Reshaping a minibinder for formylmethanofuran dehydrogenase subunit C

The target is subunit C of formylmethanofuran dehydrogenase from Gemmatimonadota. The site combines a partly hydrophobic helical surface, neighbouring strands and arginine-bearing loops.

Target sequence: MPPRGEHDHGGELRRQARAAPLPPSEDPGMSDAVTLSLAEPPVHALVADCIAADRLAGLDAKQIAQLPVVHGGRPGALGDFFKVRGGRSSVVRIEGDLPQVEAIGASMAGGELTIDGSVGRDVGIAMSGGRIDVRGHAGDNAGGARAGAARGMTGGEIIVRGNVGDEAGARMRRGILAVTGDGGRGTGIGMIAGTVVVLGQAGPGAGRFLKRGSIVALGPMDRPATFRYACTYRPPHVGLLLRYLRGHAGVPIADRYVVGRYARYAGDLAELGKGEILQWAGE

Starting minibinder, 88 residues: MDKKMKEFLEFLKENGFFDDDLSKKDQKEVQKAFKDISERHGGKFKDVTDEEIEEMKRKHNLSGNAFFFFMLLVYYFQEKEEEEERDE

The predicted pose of the binder on its target:
């Protein structure tokens, strides 16, 4: 049967929409996406670190369904919990609310992973490339380190459109972590470099032990005492970054932040003092 | 290295980014994409669209890191051009 578009002659409106397209750069519609739909909600923590867009890119749906997971400490298969559609794509969409599913995007090195819901802890831990877009909330340690590891995220982008838990961006070496909502305790703790952007409120201890890199705070933040005020100015690099996030990732950033003033605090002085917190300070 | 690329890299250093955040391989990829889009637009960036920037990602196989810096590079020169127009 031909595609339904052949029988649908509402073509004038569709032609006009095509004549003035918005940039579709944030839409993963260039190839068939792998779709994982939660069918059996886990009753214990489900560690699904197999869900990484670059890892799925070489696999068909049956192979994806056979990938190992750990449910309540016991081995299982991804297909025990998810219905898998599509295959052999580095564009992955997950459907469902996944607060008990942990380590999604762990060690991801490329591709695009979109979650139409919330996720548990450890999203994007040790990520080195690609893009993760969480449409809901994420748990603790987003973009952080594996247990016992010295480094968190080393590249890529994580966008969380809700809140994150504690220690988002912990020990990040490179990359971007953008949180549209609030951060928990210790956002950016131990950052080696990279950039964390928080649109909402950052919880206590944000930036503690930061070595290099930046935390850009659009909302309120209780800055550690070991950060020292440097200046208030219009940092051009923050404007470019926020324009990038707004345009490329669809993060809802008002113009006042893009063109605004930021108070720069250098720290953590308990470390090298070479990092920065950039707190929005008005237009 | 291209003069505009050097200017952008200095801008990054002055504003909290470091050279080791963009590998030499990624710098070469960014430079190739930047040359391509610059030639398309006659060395001006005002009219470069986000769609064209995404096209360069695919055409030049930019890594996500390279693509981030490529977008910033284009935006940087777009803003420089806007400032120059206002000052005239």
């Amino acid at each position: 049967m031909p595609p339904r578009g052949e029988h649908d002659h509402g073509g004038e409106l569709r032609r006009q929409a095509r004549a003035a397209p918005l940039p579709p750069s944030e839409d993963p519609g260039m190839s068939d996406a792998v779709t994982l739909s939660l069918a059996e909600p886990p009753v214990h923590a489900l560690v699904a670190d197999c869900i990484a867009a670059d890892r799925l890119a070489g696999l068909d749906a049956k192979q994806i369904a056979q990938l190992p997971v750990v449910h309540g400490g016991r081995p299982g298969a991804l297909g025990d919990f998810f219905k898998v559609r599509g295959g052999r794509s580095s564009v992955v969409r997950i459907e469902g609310d996944l607060p008990q599913v942990e380590a999604i995007g762990a060690s991801m090195a490329g591709g695009e992973l979109t979650i139409d819901g919330s996720v548990g802890r450890d999203v994007g831990i040790a990520m080195s490339g690609g893009r993760i877009d969480v449409r809901g909330h994420a748990g603790d340690n987003a973009g952080g380190a594996r247990a016992g590891a010295a480094r968190g995220m080393t590249g890529g982008e994580i966008i969380v459109r809700g809140n994150v838990g504690d220690e988002a961006g912990a020990r990040m070496r490179r990359g971007i972590l953008a949180v549209t909502g609030d951060g928990g305790r210790g956002t950016g703790i131990g950052m080696i470099a990279g950039t964390v952007v928080v649109l909402g409120q950052a919880g206590p201890g944000a930036g503690r032990f930061l070595k290099r890199g930046s935390i850009v705070a659009l909302g309120p933040m209780d800055r550690p005492a070991t950060f020292r005020y440097a200046c208030t100015y219009r940092p051009p690099h923050v404007g470019l970054l926020l324009r990038y996030l707004r345009g490329h990732a669809g993060v809802p950033i008002a113009d006042r932040y893009v063109v605004g003033r930021y108070a720069r605090y250098a720290g953590d002085l308990a470390e090298l003092g070479k990092g920065e917190i950039l707190q929005w300070a008005g237009e | 290295m291209d003069k505009k690329m050097k200017e952008f890299l200095e801008f990054l250093k002055e504003n909290g980014f470091f050279d080791d955040d963009l590998s030499k391989k990624d710098q070469k990829e960014v430079q190739k994409a930047f040359k391509d889009i610059s030639e398309r637009h006659g060395g001006k960036f005002k009219d470069v669209t986000d769609e064209e920037i995404e096209e360069m990602k695919r055409k030049h196989n930019l890594s996500g890191n390279a693509f981030f810096f490529f977008m910033l590079l284009v935006y940087y020169f777009q803003e420089k051009e806007e400032e120059e127009e206002r000052d005239e």

At the start, the binder's fourth helix lays F67, F68, M71, L72, Y75 and Y76 against the target's L240 to H248 stretch. A binder loop meets target H237 and pairs its own D20 and D21 with target R173 and R174. All structures and effects on binding here are computational predictions, not measurements. Each trial makes substitutions in the parent, the best binder so far.

What do N15H, E51Y and Y75E do together? Predicted binding is greatly reduced. In the parent, N15 hydrogen-bonds to target H237, Y75 rests on target R243 and Y244, and E51 makes only glancing contact. The variant cannot be placed reliably on the target. Disturbing N15 or Y75 is a plausible cause, but the effects cannot be separated.

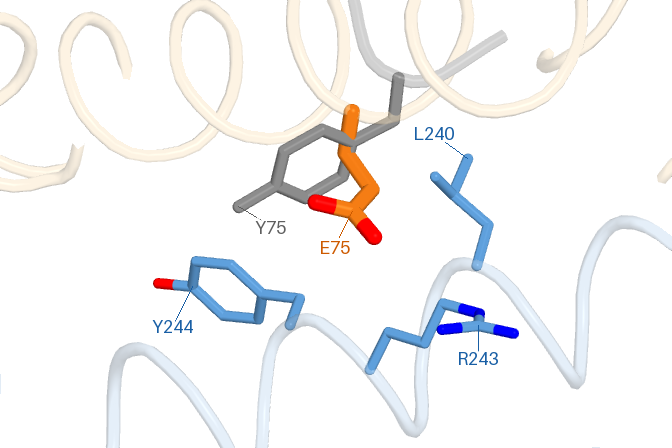
Y75E is shown with target L240, R243 and Y244, with the old side chain gray, the new one orange and target residues blue. In every panel, a dashed line is a polar contact in that particular model; the text follows the consensus of the predictions, so the two can differ.

How does M71F, in the fourth helix, fare? It ranks better and becomes the parent. Like methionine, phenylalanine lies against target Y244 and H248, although the binder shifts its position. A flat, rigid ring may fit these aromatic neighbours better than a flexible chain does.

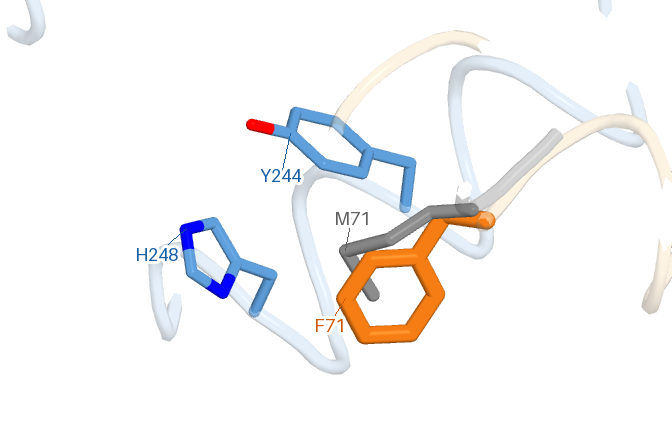
M71F is shown with target Y244 and H248.

What follows from L72E, one position along? The modelled interface deteriorates sharply. The parent's leucine touches target L240, whereas the glutamate variant has no dependable placement. Burying a charge against a hydrocarbon side chain probably costs too much.

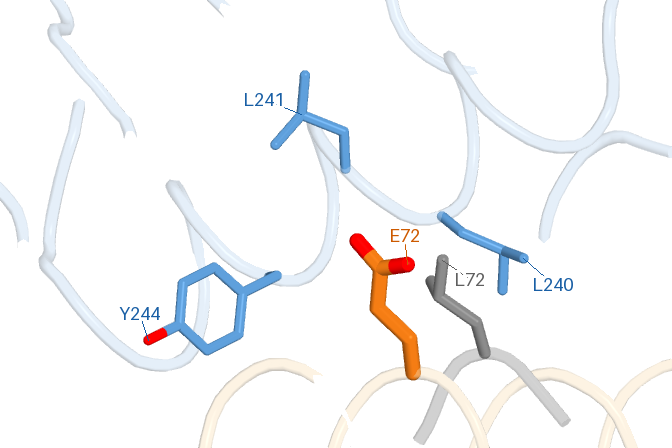
L72E is shown with target L240, L241 and Y244.

And Y76R, a turn further on? Predicted binding is essentially unchanged, and the parent keeps tyrosine. Both side chains contact target L240, and binder D21 gains a backbone hydrogen bond to target R174. Arginine's long hydrocarbon stem may stand in for the ring while its charge stays in water.

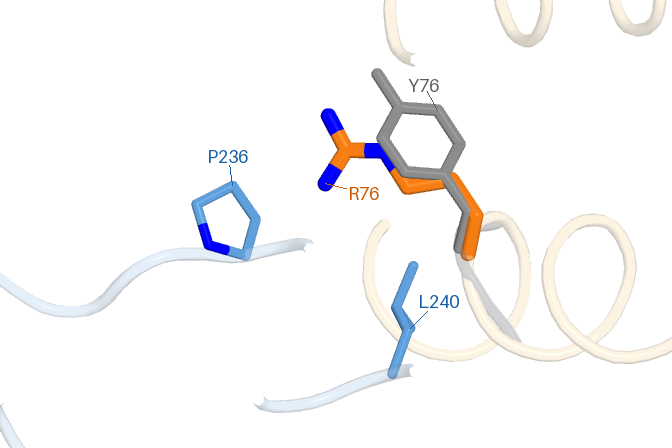
Y76R is shown with target P236 and L240.

What is the effect of K3P, D21N and D50E? The variant ranks far worse. Loop residue D21 has a salt bridge to target R174, but asparagine holds no lasting contact. E50, in the third helix, settles against target G247, which D50 only grazes, and position 3 stays off the interface. The lost charge pair is a likely contributor, though proline could also disturb the first helix.

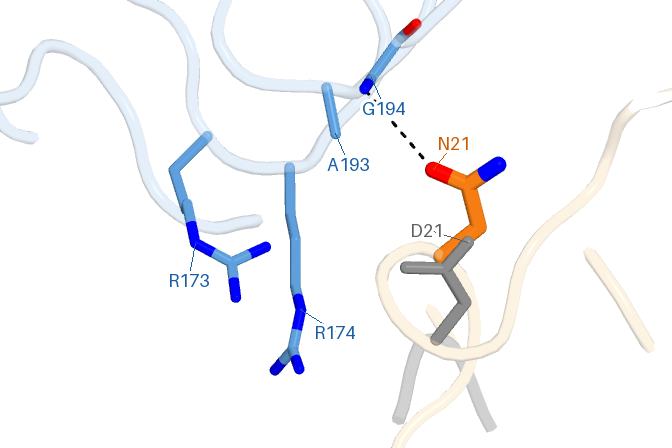
D21N is shown with target R173, R174, A193 and G194.

What does R40Q do in the second helix? Predicted binding is improved, and Q40 joins F71 in the parent. Neither arginine nor glutamine makes a persistent contact with the target, so the contacts do not explain the gain.

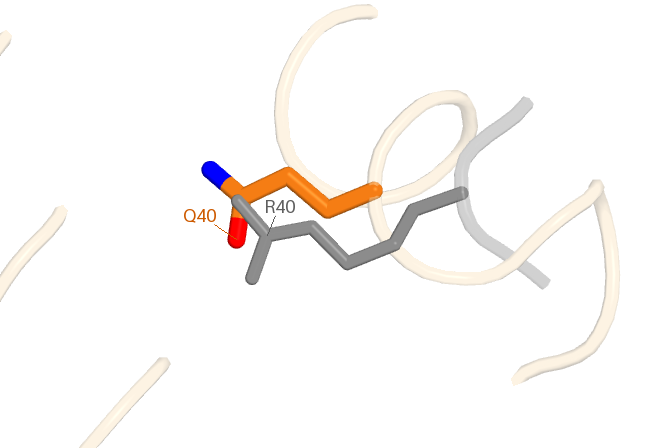
R40Q is shown, with no target residue near enough to draw.

How do F17Y, E51M and E54D compare with this parent? They give a poorer predicted binder. Loop residue F17 touches target T195, H237 and L241, while tyrosine retains only H237. In the third helix, D54 keeps the hydrogen bond to target H248 but loses glutamate's packing against it, and position 51 remains out of contact. The added hydroxyl or the shorter acid could each loosen the fit.

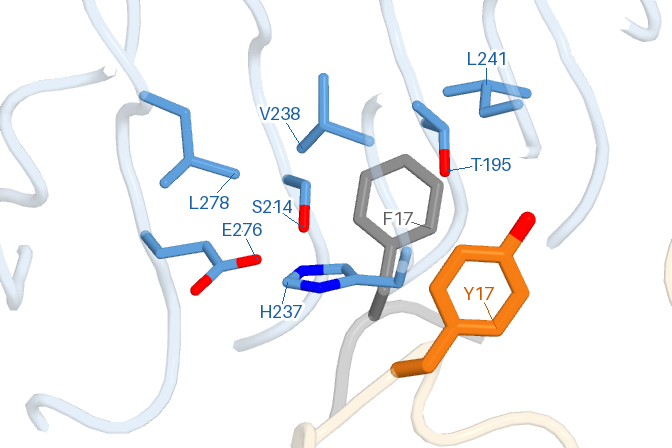
F17Y is shown with target T195, S214, H237, V238, L241, E276 and L278.

What about E51A alone? The predicted effect is neutral, and the parent stands. Neither side chain engages the target steadily, so trimming this one presumably removes little that the interface uses.

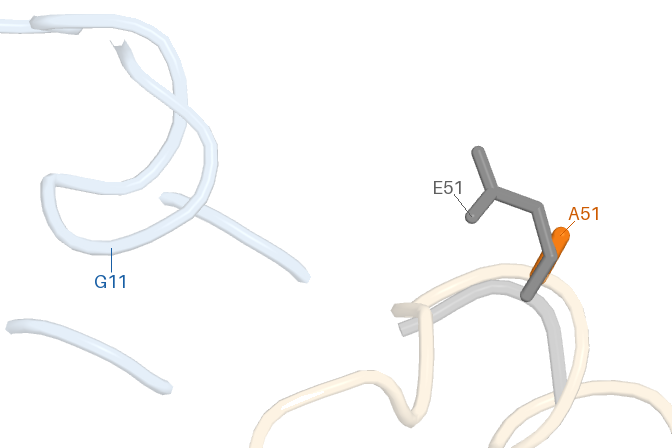
E51A is shown with target G11.

Where do F18S, Y75E and Q78W lead? Predicted binding is strongly reduced. Y75 gives up its contacts with target R243 and Y244, and Q78 its hydrogen bond to R243. The binder moves, with E75 forming salt bridges to target R15 and R18 and W78 leaning on R15. Loop position 18 only brushes the target either way. The new contacts, including some elsewhere, evidently do not compensate. Both trials containing Y75E do badly, which casts suspicion on it without isolating it.

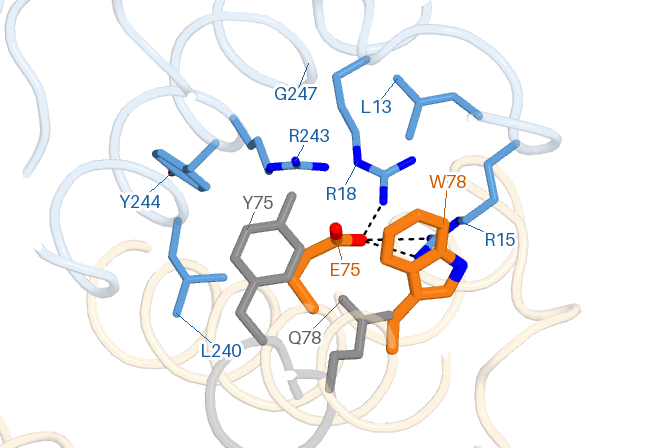
Y75E and Q78W are shown with target residues including R15, R18, R243 and Y244.

What happens with F68L in the fourth helix? The design ranks worse. Phenylalanine reaches target I176, L241 and Y244, while leucine misses L241. Being hydrophobic seems insufficient here if the side chain cannot span the pocket.

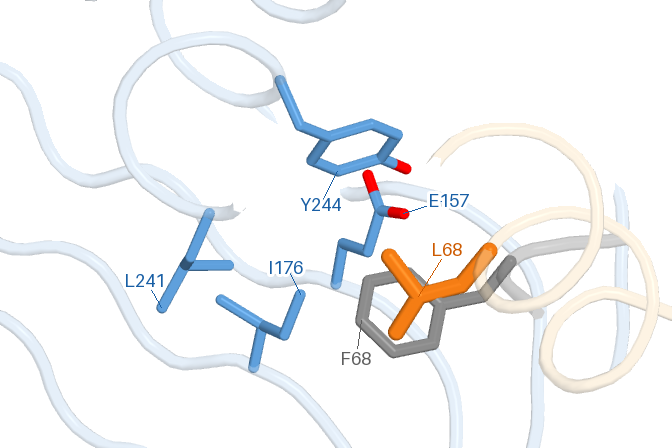
F68L is shown with target E157, I176, L241 and Y244.

How does the interface respond to E54T? Predicted binding stays about level, and E54 is retained. Glutamate hydrogen-bonds to target H248 and lies against it, whereas threonine scarcely reaches it. These contacts appear dispensable, which hints that F17Y matters more than E54D in their shared trial.

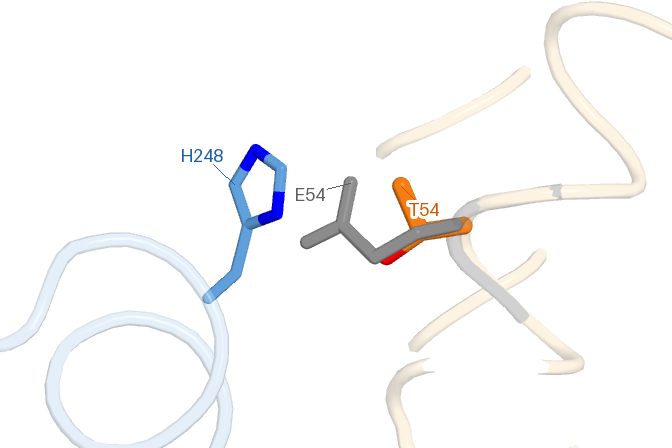
E54T is shown with target H248.

What comes of D19E, E55A and G64T? The modelled interface improves, and all three pass into the parent. G64, in the fourth helix, has no stable contact, but threonine hydrogen-bonds to the backbone of target G130 and nestles against G130 and E157. Loop position 19 loses a faint contact with target R212, position 55 stays off the interface, and binder K57 gains a salt bridge to target E112. T64 offers the most direct explanation, although it is not tested alone.

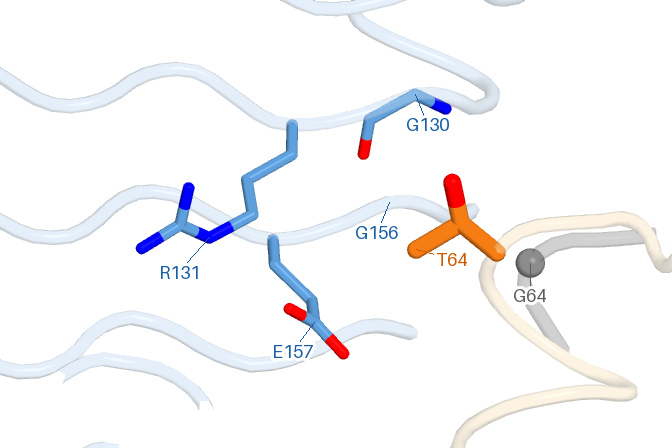
G64T is shown with target G130, R131, G156 and E157.

What does R58K change in the third helix? It ranks about the same and is not carried forward. Arginine skims target D27 and P28, and lysine skims target S25 and D27. Keeping the charge at such a marginal contact probably alters little.

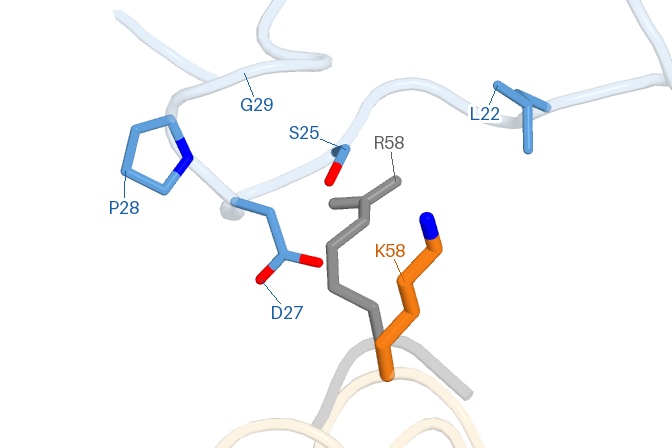
R58K is shown with target L22, S25, D27, P28 and G29.

How does F68H fare? The predicted effect is strongly negative. Like leucine, histidine keeps target I176 and Y244 but loses L241. Since the partners are the same, the larger penalty may come from placing a polar ring in a hydrophobic pocket.

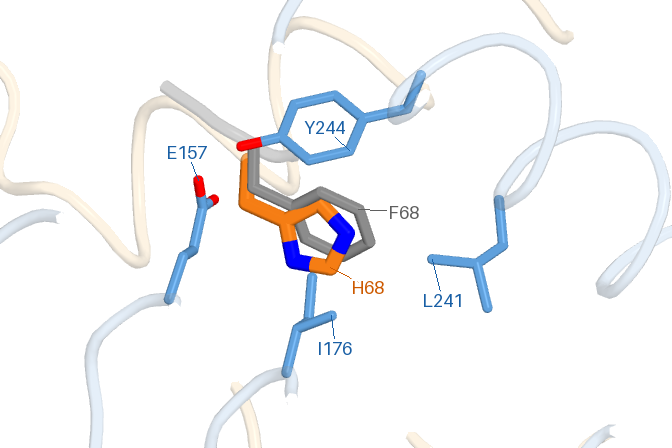
F68H is shown with target E157, I176, L241 and Y244.

What results from D50I, E51A and E79D? The variant is a better predicted binder, and all three are kept. I50 sits against target G247, which aspartate hardly reaches. D79 preserves the fourth helix's salt bridge to target R243, and position 51 still has no steady partner. Elsewhere, binder F18 gains contact with target R212, while binder K57 and Q78 lose their links to target E112 and R243, respectively. E51A is neutral in its earlier trial, so isoleucine's packing or the shorter acid seems the likelier cause.

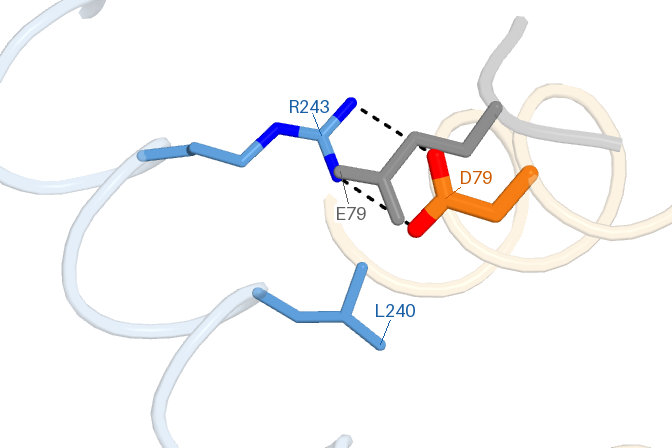
E79D is shown with target L240 and R243.

This design is the best overall and ranks far better than the start. It carries D19E, R40Q, D50I, E51A, E55A, G64T, M71F and E79D, and its interface is predicted with confidence.

Final sequence: MDKKMKEFLEFLKENGFFEDDLSKKDQKEVQKAFKDISEQHGGKFKDVTIAEIEAMKRKHNLSTNAFFFFFLLVYYFQDKEEEEERDE

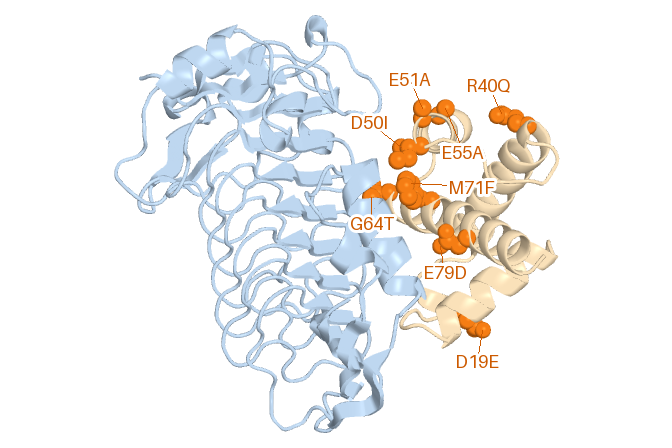
The final complex is shown with the target pale blue, the binder pale orange and side chains that differ from the start as orange spheres.

Against this target, the predictions favor a hydrophobic, largely aromatic face on the binder's fourth helix: phenylalanine at 68 spanning target I176, L241 and Y244, phenylalanine at 71 against target Y244 and H248, and leucine at 72 on target L240. With less certainty, since the evidence comes from combined substitutions, they favor binder N15 and F17 at target H237, an acid at 21 facing target R173 or R174, and Y75 and an acid at 79 beside target R243. The same caution applies to threonine at 64 by target G130 and isoleucine at 50 by target G247. Binder positions 51, 54, 58 and 76 tolerate the single substitutions tried. The predictions argue against a smaller or polar residue at 68, an acid at 72 and probably at 75, and probably against removing the charge at 21.